# Reading the interface of a minibinder with an SCP2 domain protein

The starting design is a 73-residue minibinder that lays its second and third helices against a largely helical patch on an SCP2 domain-containing protein from Actinomycetota. All structures and outcomes here are computed, not measured, so real binding may differ.

Target sequence: MPYFEDIDVFYDLLVGVFDELMQDPAIRQKALDSSLLVQFVYREPEGEYWIDCRGDEVKVYPGGPPEEMTPDAVMTMELDTAHAFWCGQLNLLGALSSGEIEAEGSMPRLLKMLPVIKPAYAVYIKLLGEKGLEDLIIEEEED

Starting binder: RRRRRRRRRRRLARRLRRAFRRLARRFGYSRRQVRAVAEAYAELLEDGYTEDEIYEFMEVLLDDDEYDFIMSQ

A model of the two together, with the target as the first chain:
Amino acid sequence: MPYFEDIDVFYDLLVGVFDELMQDPAIRQKALDSSLLVQFVYREPEGEYWIDCRGDEVKVYPGGPPEEMTPDAVMTMELDTAHAFWCGQLNLLGALSSGEIEAEGSMPRLLKMLPVIKPAYAVYIKLLGEKGLEDLIIEEEED
Amino acid sequence: RRRRRRRRRRRLARRLRRAFRRLARRFGYSRRQVRAVAEAYAELLEDGYTEDEIYEFMEVLLDDDEYDFIMSQ
């Protein structure tokens, strides 16, 4: 069963994550230093989400940008894979190797985003709880 | 000084390339994809990122077993 039947719920979660992250000046500056435009393409359900760090503020485009834009990198995956990623429970290297995540474009620039991503895990988990979606939280199994 | 820093970065980049190649073999990963990651880290080192910054990126990219393997190389 997919984690999200309505992708708008997932979009709202990510909007909230980036709104919170951008309140920290250090995290905000790391994102802007990347100068990256990333497109995420989702399957099952279909959708897309863009993160634009090229200007003087970080912008997000749930469902796609209002005008045609050329991304620096494209990441393609199932929506359930994206959910596991934001929960901090996805083996990124394994997913890239197997094709569970398909990456196109500048790998060095994508790696620069990783310091922004790690703080996002805790925010994503917190927002799942706040929105009454705690059943979707993917937890590490204890010994 | 600048020449010494460049040589140090290149040695680290070569070590990372070898370590990731061995990781791909050890964990059964695609050599093409893992090499792309290793080359990206080497490029970041040449661009002036510190070794500590590279390790921080690896902690997000790699799970605990993979990270421990790289660090043992």

In the middle, binder Ala40, Tyr41, Leu44 and Phe57 cover a nonpolar strip formed by target Met107, Pro108, Leu111 and Pro115. To one side, binder Tyr29, Gln33 and Leu61 meet the target helix carrying Leu93 and Ser97, while binder Tyr29, Asp63 and Glu66 hydrogen bond to Asn91 in a target loop. Each design is made from, and compared with, the best so far, which I call the baseline.

## Helix 2 and its flanking contacts

The first design changes tyrosine 29 to alanine and alanine 40 to valine. The way I see it, the pair is a large predicted loss for binding. In the binder's loop, Ala29 gives up the hydrogen bond to target Asn91 and the packing against Leu93 and Gly94. On helix 2, Val40 loses target Met107, and nearby binder Leu44 comes off target Pro108 and Leu111. The branched valine may prop the helix away, though either edit could be responsible.

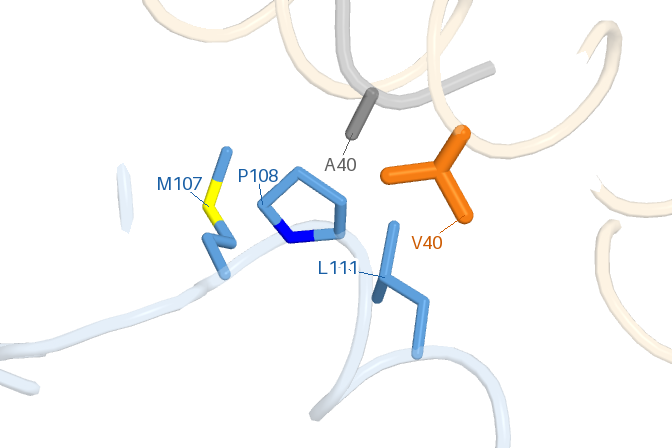
Alanine 40 to valine, with the old side chain in gray, the new one in orange, and target Met107, Pro108 and Leu111 in blue. Throughout, dashed lines are the polar contacts of just the one model drawn; only those that persist from model to model count as bonds in the text.

Next come leucine 44 to tyrosine and glutamate 66 to histidine. Modelled in complex with the target, this variant is seemingly a weaker binder. Tyr44 trades packing on target Pro108, Leu111 and Lys112 for Leu114, Pro115 and a hydrogen bond to the Leu111 backbone. On helix 4, His66 drops the hydrogen bond to target Asn91. The binder also shifts, and its Tyr29 and Ser30 lose their hydrogen bonds to the target, which may outweigh the new contacts.

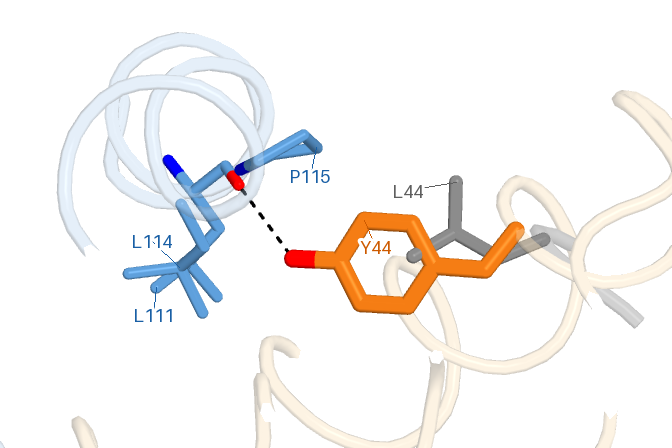
Leucine 44 to tyrosine beside target Leu111, Leu114 and Pro115, with the old binder laid onto the new pose.

For tyrosine 41 to phenylalanine, the computed verdict is an improved binder. Both rings rest on target Leu111 from helix 2. Elsewhere, binder Val34 gains contact with target Leu93 while binder Leu61 loses it, so the contacts offer no clear explanation. My guess is that a hydroxyl, which is costly to strip of water, suits this nonpolar spot poorly. Phe41 joins the baseline.

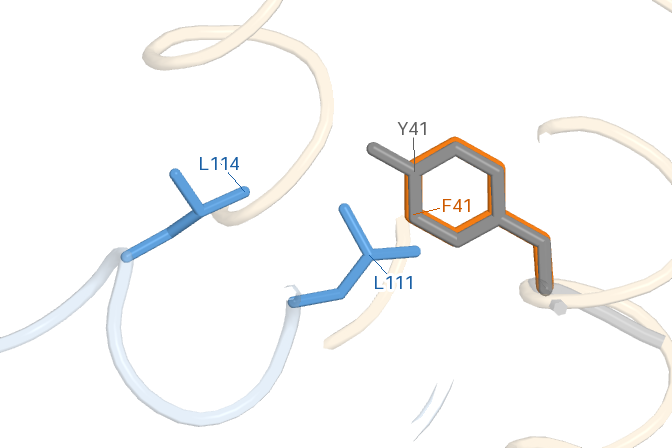
Tyrosine 41 to phenylalanine, with target Leu111 and Leu114.

Alanine 40 to glycine goes down as affinity-preserving in the prediction. Without its methyl group, the residue only grazes target Met107 and Pro108, but binder Val37 picks up Met107, perhaps compensating. The baseline keeps alanine.

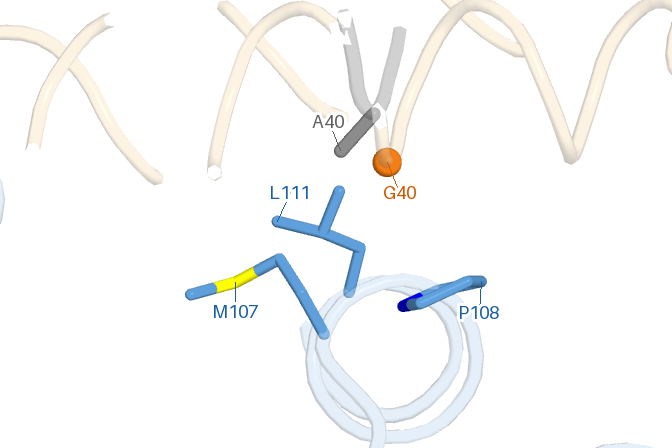
Alanine 40 to glycine, facing target Met107, Pro108 and Leu111.

## Around the target's Leu93 helix

I read glutamine 33 to tyrosine with glutamate 66 to asparagine as a predicted loss for binding. On helix 2, Gln33 lies against target Leu96 and Ser97, whereas the bulkier tyrosine keeps only Ser97. Asn66, shorter than glutamate and uncharged, no longer hydrogen bonds to target Asn91. A poorly fitting ring, the missing bond or both could explain the result.

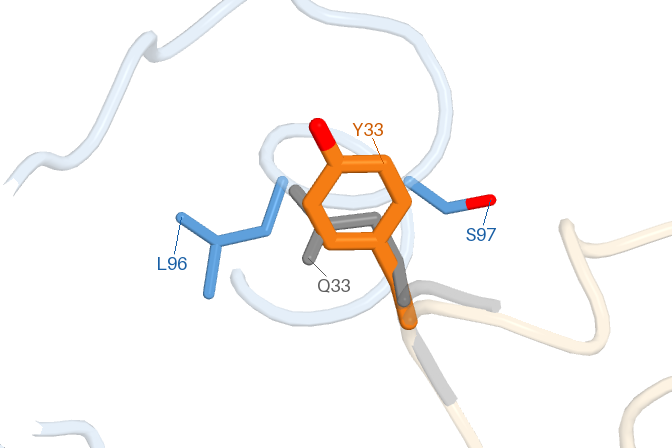
Glutamine 33 to tyrosine, next to target Leu96 and Ser97.

The tyrosine 29 to leucine variant, modelled on the target, seems no different as a binder. Leucine gives up the hydrogen bond to target Asn91 and the contact with Gly94 but still covers Leu93 and Ser97. Binder Leu61 also regains its backbone hydrogen bond with target Leu93. Nonpolar bulk may therefore be enough at this loop position, although the baseline retains tyrosine.

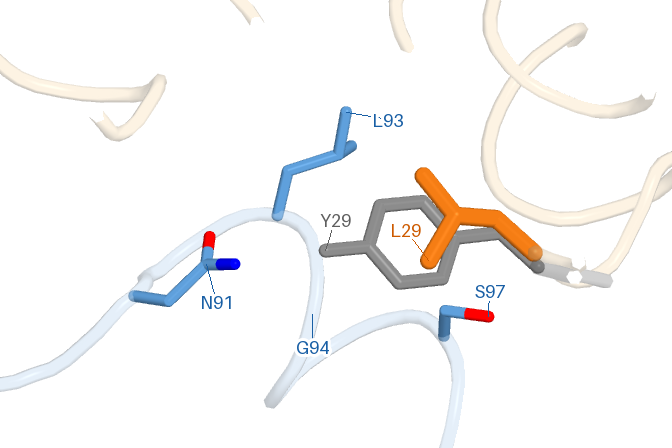
Tyrosine 29 to leucine, with target Asn91, Leu93, Gly94 and Ser97.

Now take glutamine 33 to valine with phenylalanine 57 to methionine. Predicted verdict: an improved binder. Val33 keeps target Leu96 and Ser97 using a compact, nonpolar side chain. On helix 3, Phe57 meets only target Pro115, while Met57 also reaches Leu111 and Lys112, plausibly because a flexible chain follows this surface better than a rigid ring. The backbone bond between binder Leu61 and target Leu93 returns too. I cannot split the credit, and both edits enter the baseline alongside Phe41.

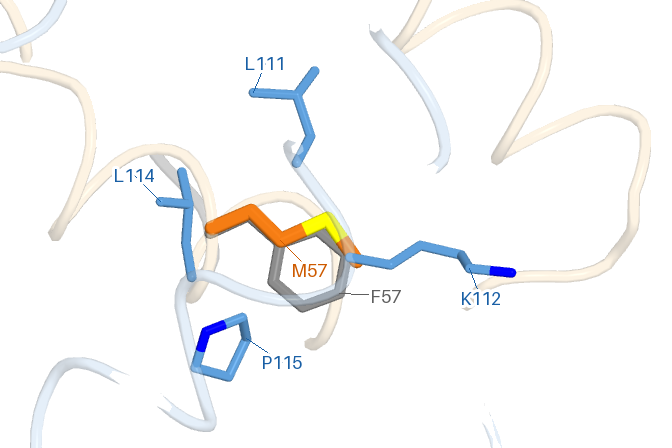
Phenylalanine 57 to methionine, among target Leu111, Lys112, Leu114 and Pro115.

Leucine 61 to lysine with glutamate 66 to asparagine is predicted to be strongly affinity-lowering. At the end of helix 3, Leu61 nestles among target Leu92, Leu93 and Leu111 and bonds to the Leu93 backbone. Lys61 holds none of these, Asn66 loses target Asn91, and the binder settles in a different position. Burying a charge among leucines is probably costly, although the edit at 66 may contribute.

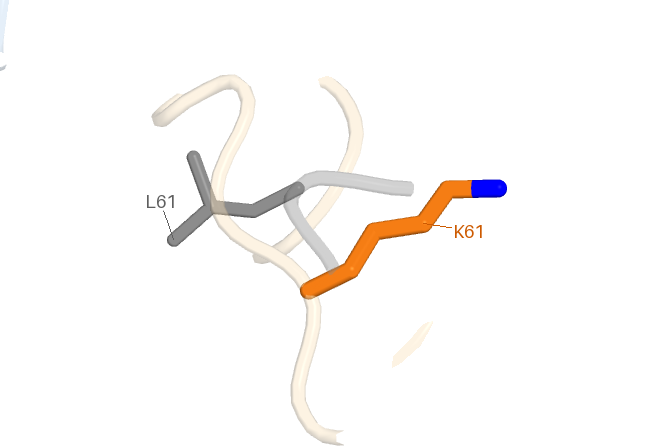
Leucine 61 to lysine, with the old binder laid onto the new pose and no target residue near enough to draw.

## The binder's loops and the rim

As I see it, tyrosine 29 to leucine with alanine 36 to arginine is a non-event for predicted binding. Leu29 again keeps target Leu93 and Ser97 without bonding to Asn91. On helix 2, Ala36 hardly reaches target Met107, whereas the long arginine lies against it and donates hydrogen bonds to the backbone of target Ala103 and Gly105. Despite those additions, neither edit is carried forward.

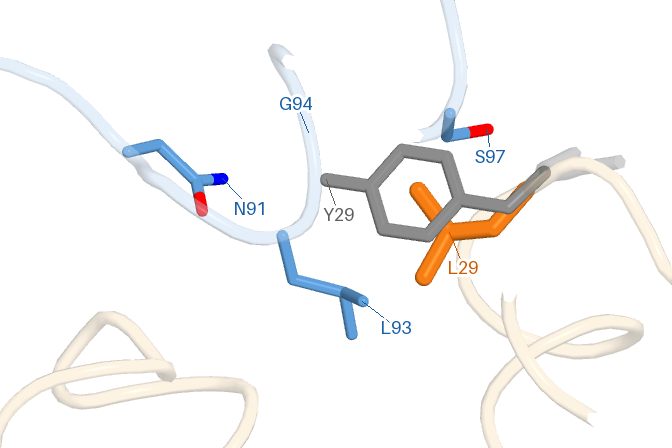
Tyrosine 29 to leucine in the Arg36 design, near target Asn91, Leu93, Gly94 and Ser97.

With serine 30 to asparagine and alanine 36 to arginine, the modelled complex looks about as strong as the baseline. Arg36 makes the same new contacts. In the loop, Asn30 keeps the backbone hydrogen bond to target Ser97, an interaction that probably depends little on which side chain is present.

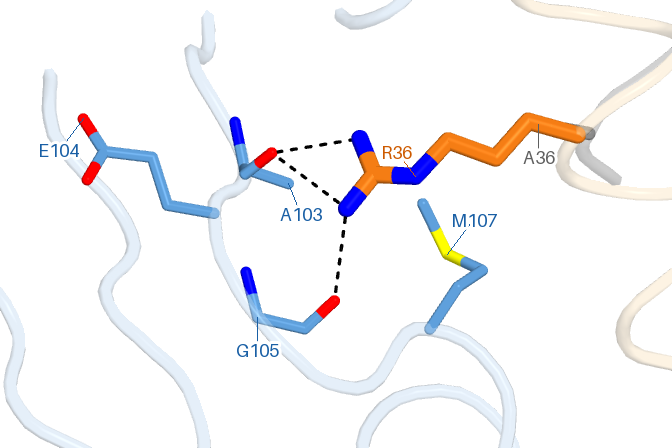
Alanine 36 to arginine, with target Ala103, Glu104, Gly105 and Met107.

Another design pairs serine 30 to asparagine with aspartate 47 to glutamate. The computed verdict is an equivalent binder. Asn30 behaves as before. On helix 2, Asp47 has no lasting target contact, while the longer glutamate forms a salt bridge with target Lys112. Such pairs often earn little where water competes for the charges, and binder Leu61 also slips off target Leu111.

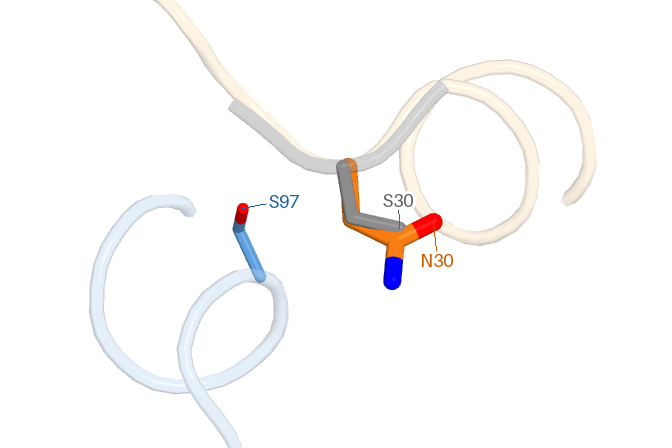
Serine 30 to asparagine, beside target Ser97.

Tyrosine 29 to leucine with aspartate 63 to serine is expected to be affinity-preserving. Both loop residues lose their hydrogen bonds to target Asn91, though Leu29 still covers target Leu93 and Ser97. These bonds appear dispensable, at least while binder Glu66 remains.

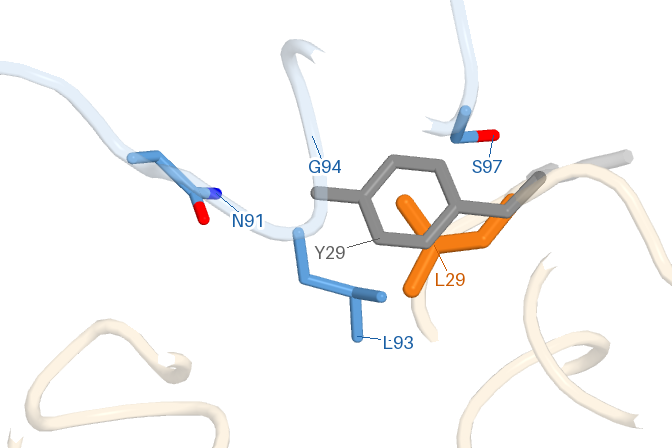
Tyrosine 29 to leucine in the Ser63 design, with target Asn91, Leu93, Gly94 and Ser97.

Alanine 36 to arginine on its own is, to my eye, a predicted non-event for binding. It again adds packing on target Met107 and bonds to the Ala103 and Gly105 backbone. With no second edit to mask a benefit, I suspect that ordering and dehydrating the arginine costs about what its contacts return. The baseline stays put.

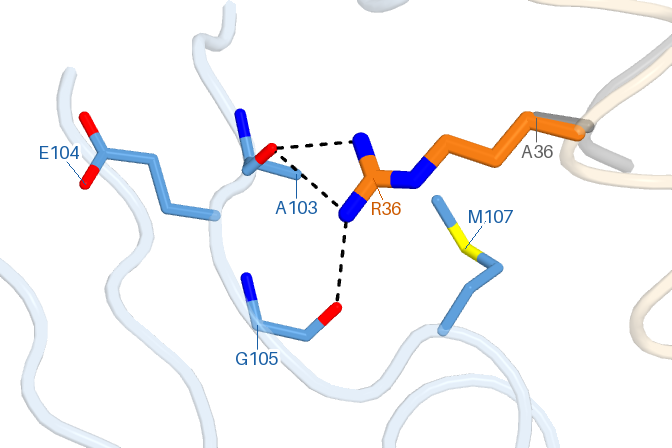
Alanine 36 to arginine alone, alongside target Ala103, Glu104, Gly105 and Met107.

## The target strip from Met107 to Leu111

The variant with phenylalanine 41 to isoleucine and aspartate 63 to threonine, once modelled, seems neither stronger nor weaker. Ile41 only brushes target Leu111, where the ring was in firm contact, and Thr63 touches target Asn91 without the hydrogen bond. This fits the idea that being nonpolar matters more at position 41 than being aromatic.

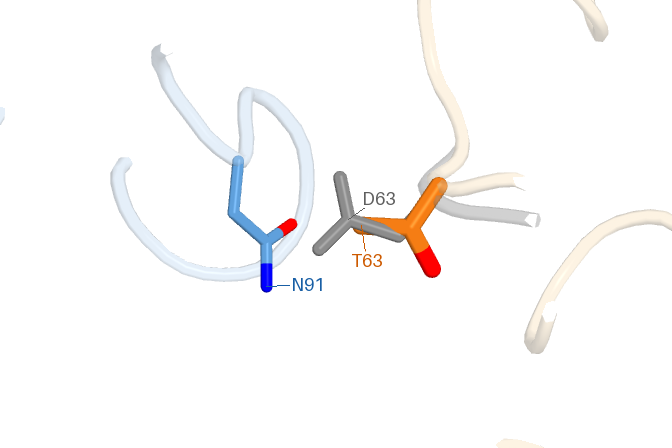
Aspartate 63 to threonine, beside target Asn91.

For serine 30 to asparagine with alanine 40 to glycine, the predicted verdict is an equivalent binder. Asn30 preserves the backbone bond to target Ser97, while Gly40 loosens the contact with target Met107 and Pro108. Binder Leu61 loses target Leu111 as well, without evident cost.

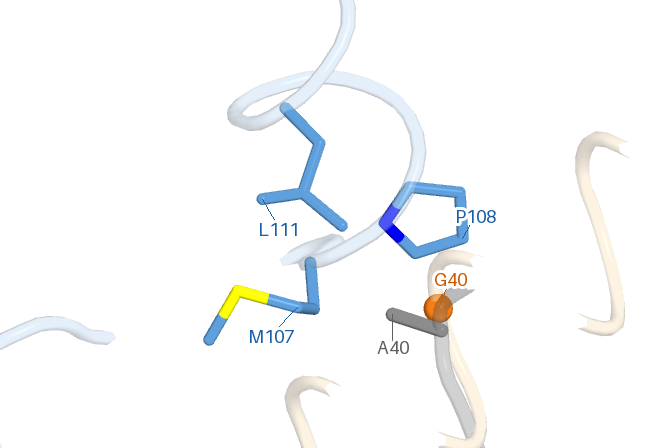
Alanine 40 to glycine in the Asn30 design, with target Met107, Pro108 and Leu111.

Alanine 40 to glycine alone, now on the baseline containing Val33 and Met57, is computed to be affinity-preserving. Packing on target Met107 and Pro108 fades again, binder Met57 gains target Leu114, and binder Leu61 leaves target Leu111. The alanine methyl seems to contribute little, and the baseline is unchanged.

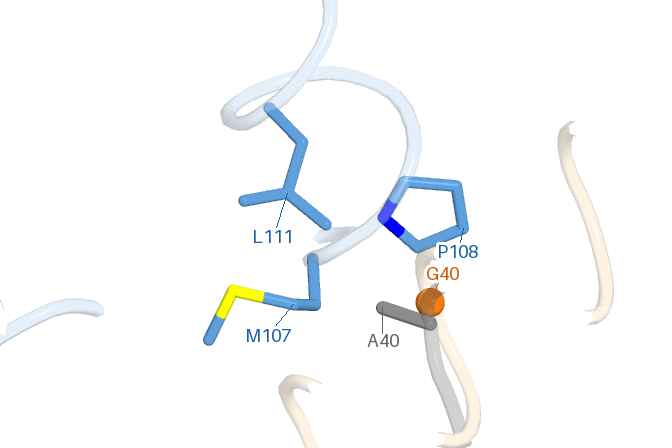
Alanine 40 to glycine alone, opposite target Met107, Pro108 and Leu111.

## The whole interface

The best design carries tyrosine 41 to phenylalanine, glutamine 33 to valine and phenylalanine 57 to methionine, and is predicted to be a far better binder than the start.

Final binder: RRRRRRRRRRRLARRLRRAFRRLARRFGYSRRVVRAVAEAFAELLEDGYTEDEIYEMMEVLLDDDEYDFIMSQ

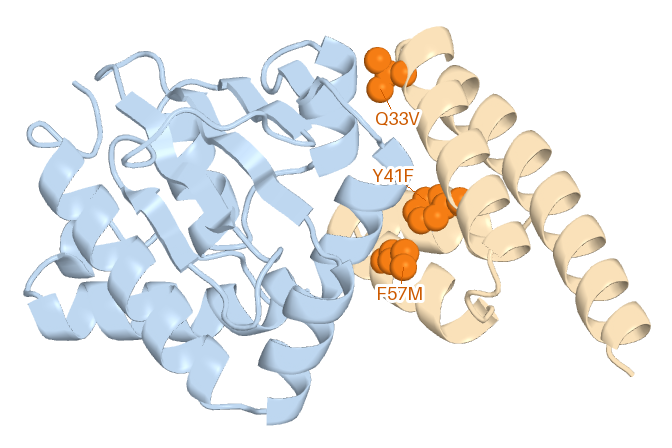
The final complex, with the target pale blue, the binder pale orange and the side chains that differ from the start as orange spheres.

The predictions favor well-fitting nonpolar side chains against the target's Leu93 helix and its strip from Met107 to Pro115. On the binder, that means phenylalanine over tyrosine at 41, with isoleucine tolerated, and compact Val33 together with flexible Met57. They also favor keeping leucine at 44 and 61, tyrosine or leucine at 29, and a small residue at 40. Be wary of Ala29, Tyr33, Val40, Tyr44 and Lys61, remembering that each fares badly in a pair of edits.

Among the polar positions, I would keep binder Glu66 facing target Asn91, since every design replacing it is predicted to be weaker, though none changes it alone. Binder positions 30 and 63 accept other small polar residues, and extra hydrogen bonds from 36 or a salt bridge from 47 bring no predicted gain. In these models, the target seems to reward the fit of the nonpolar face more than added polar contacts around it.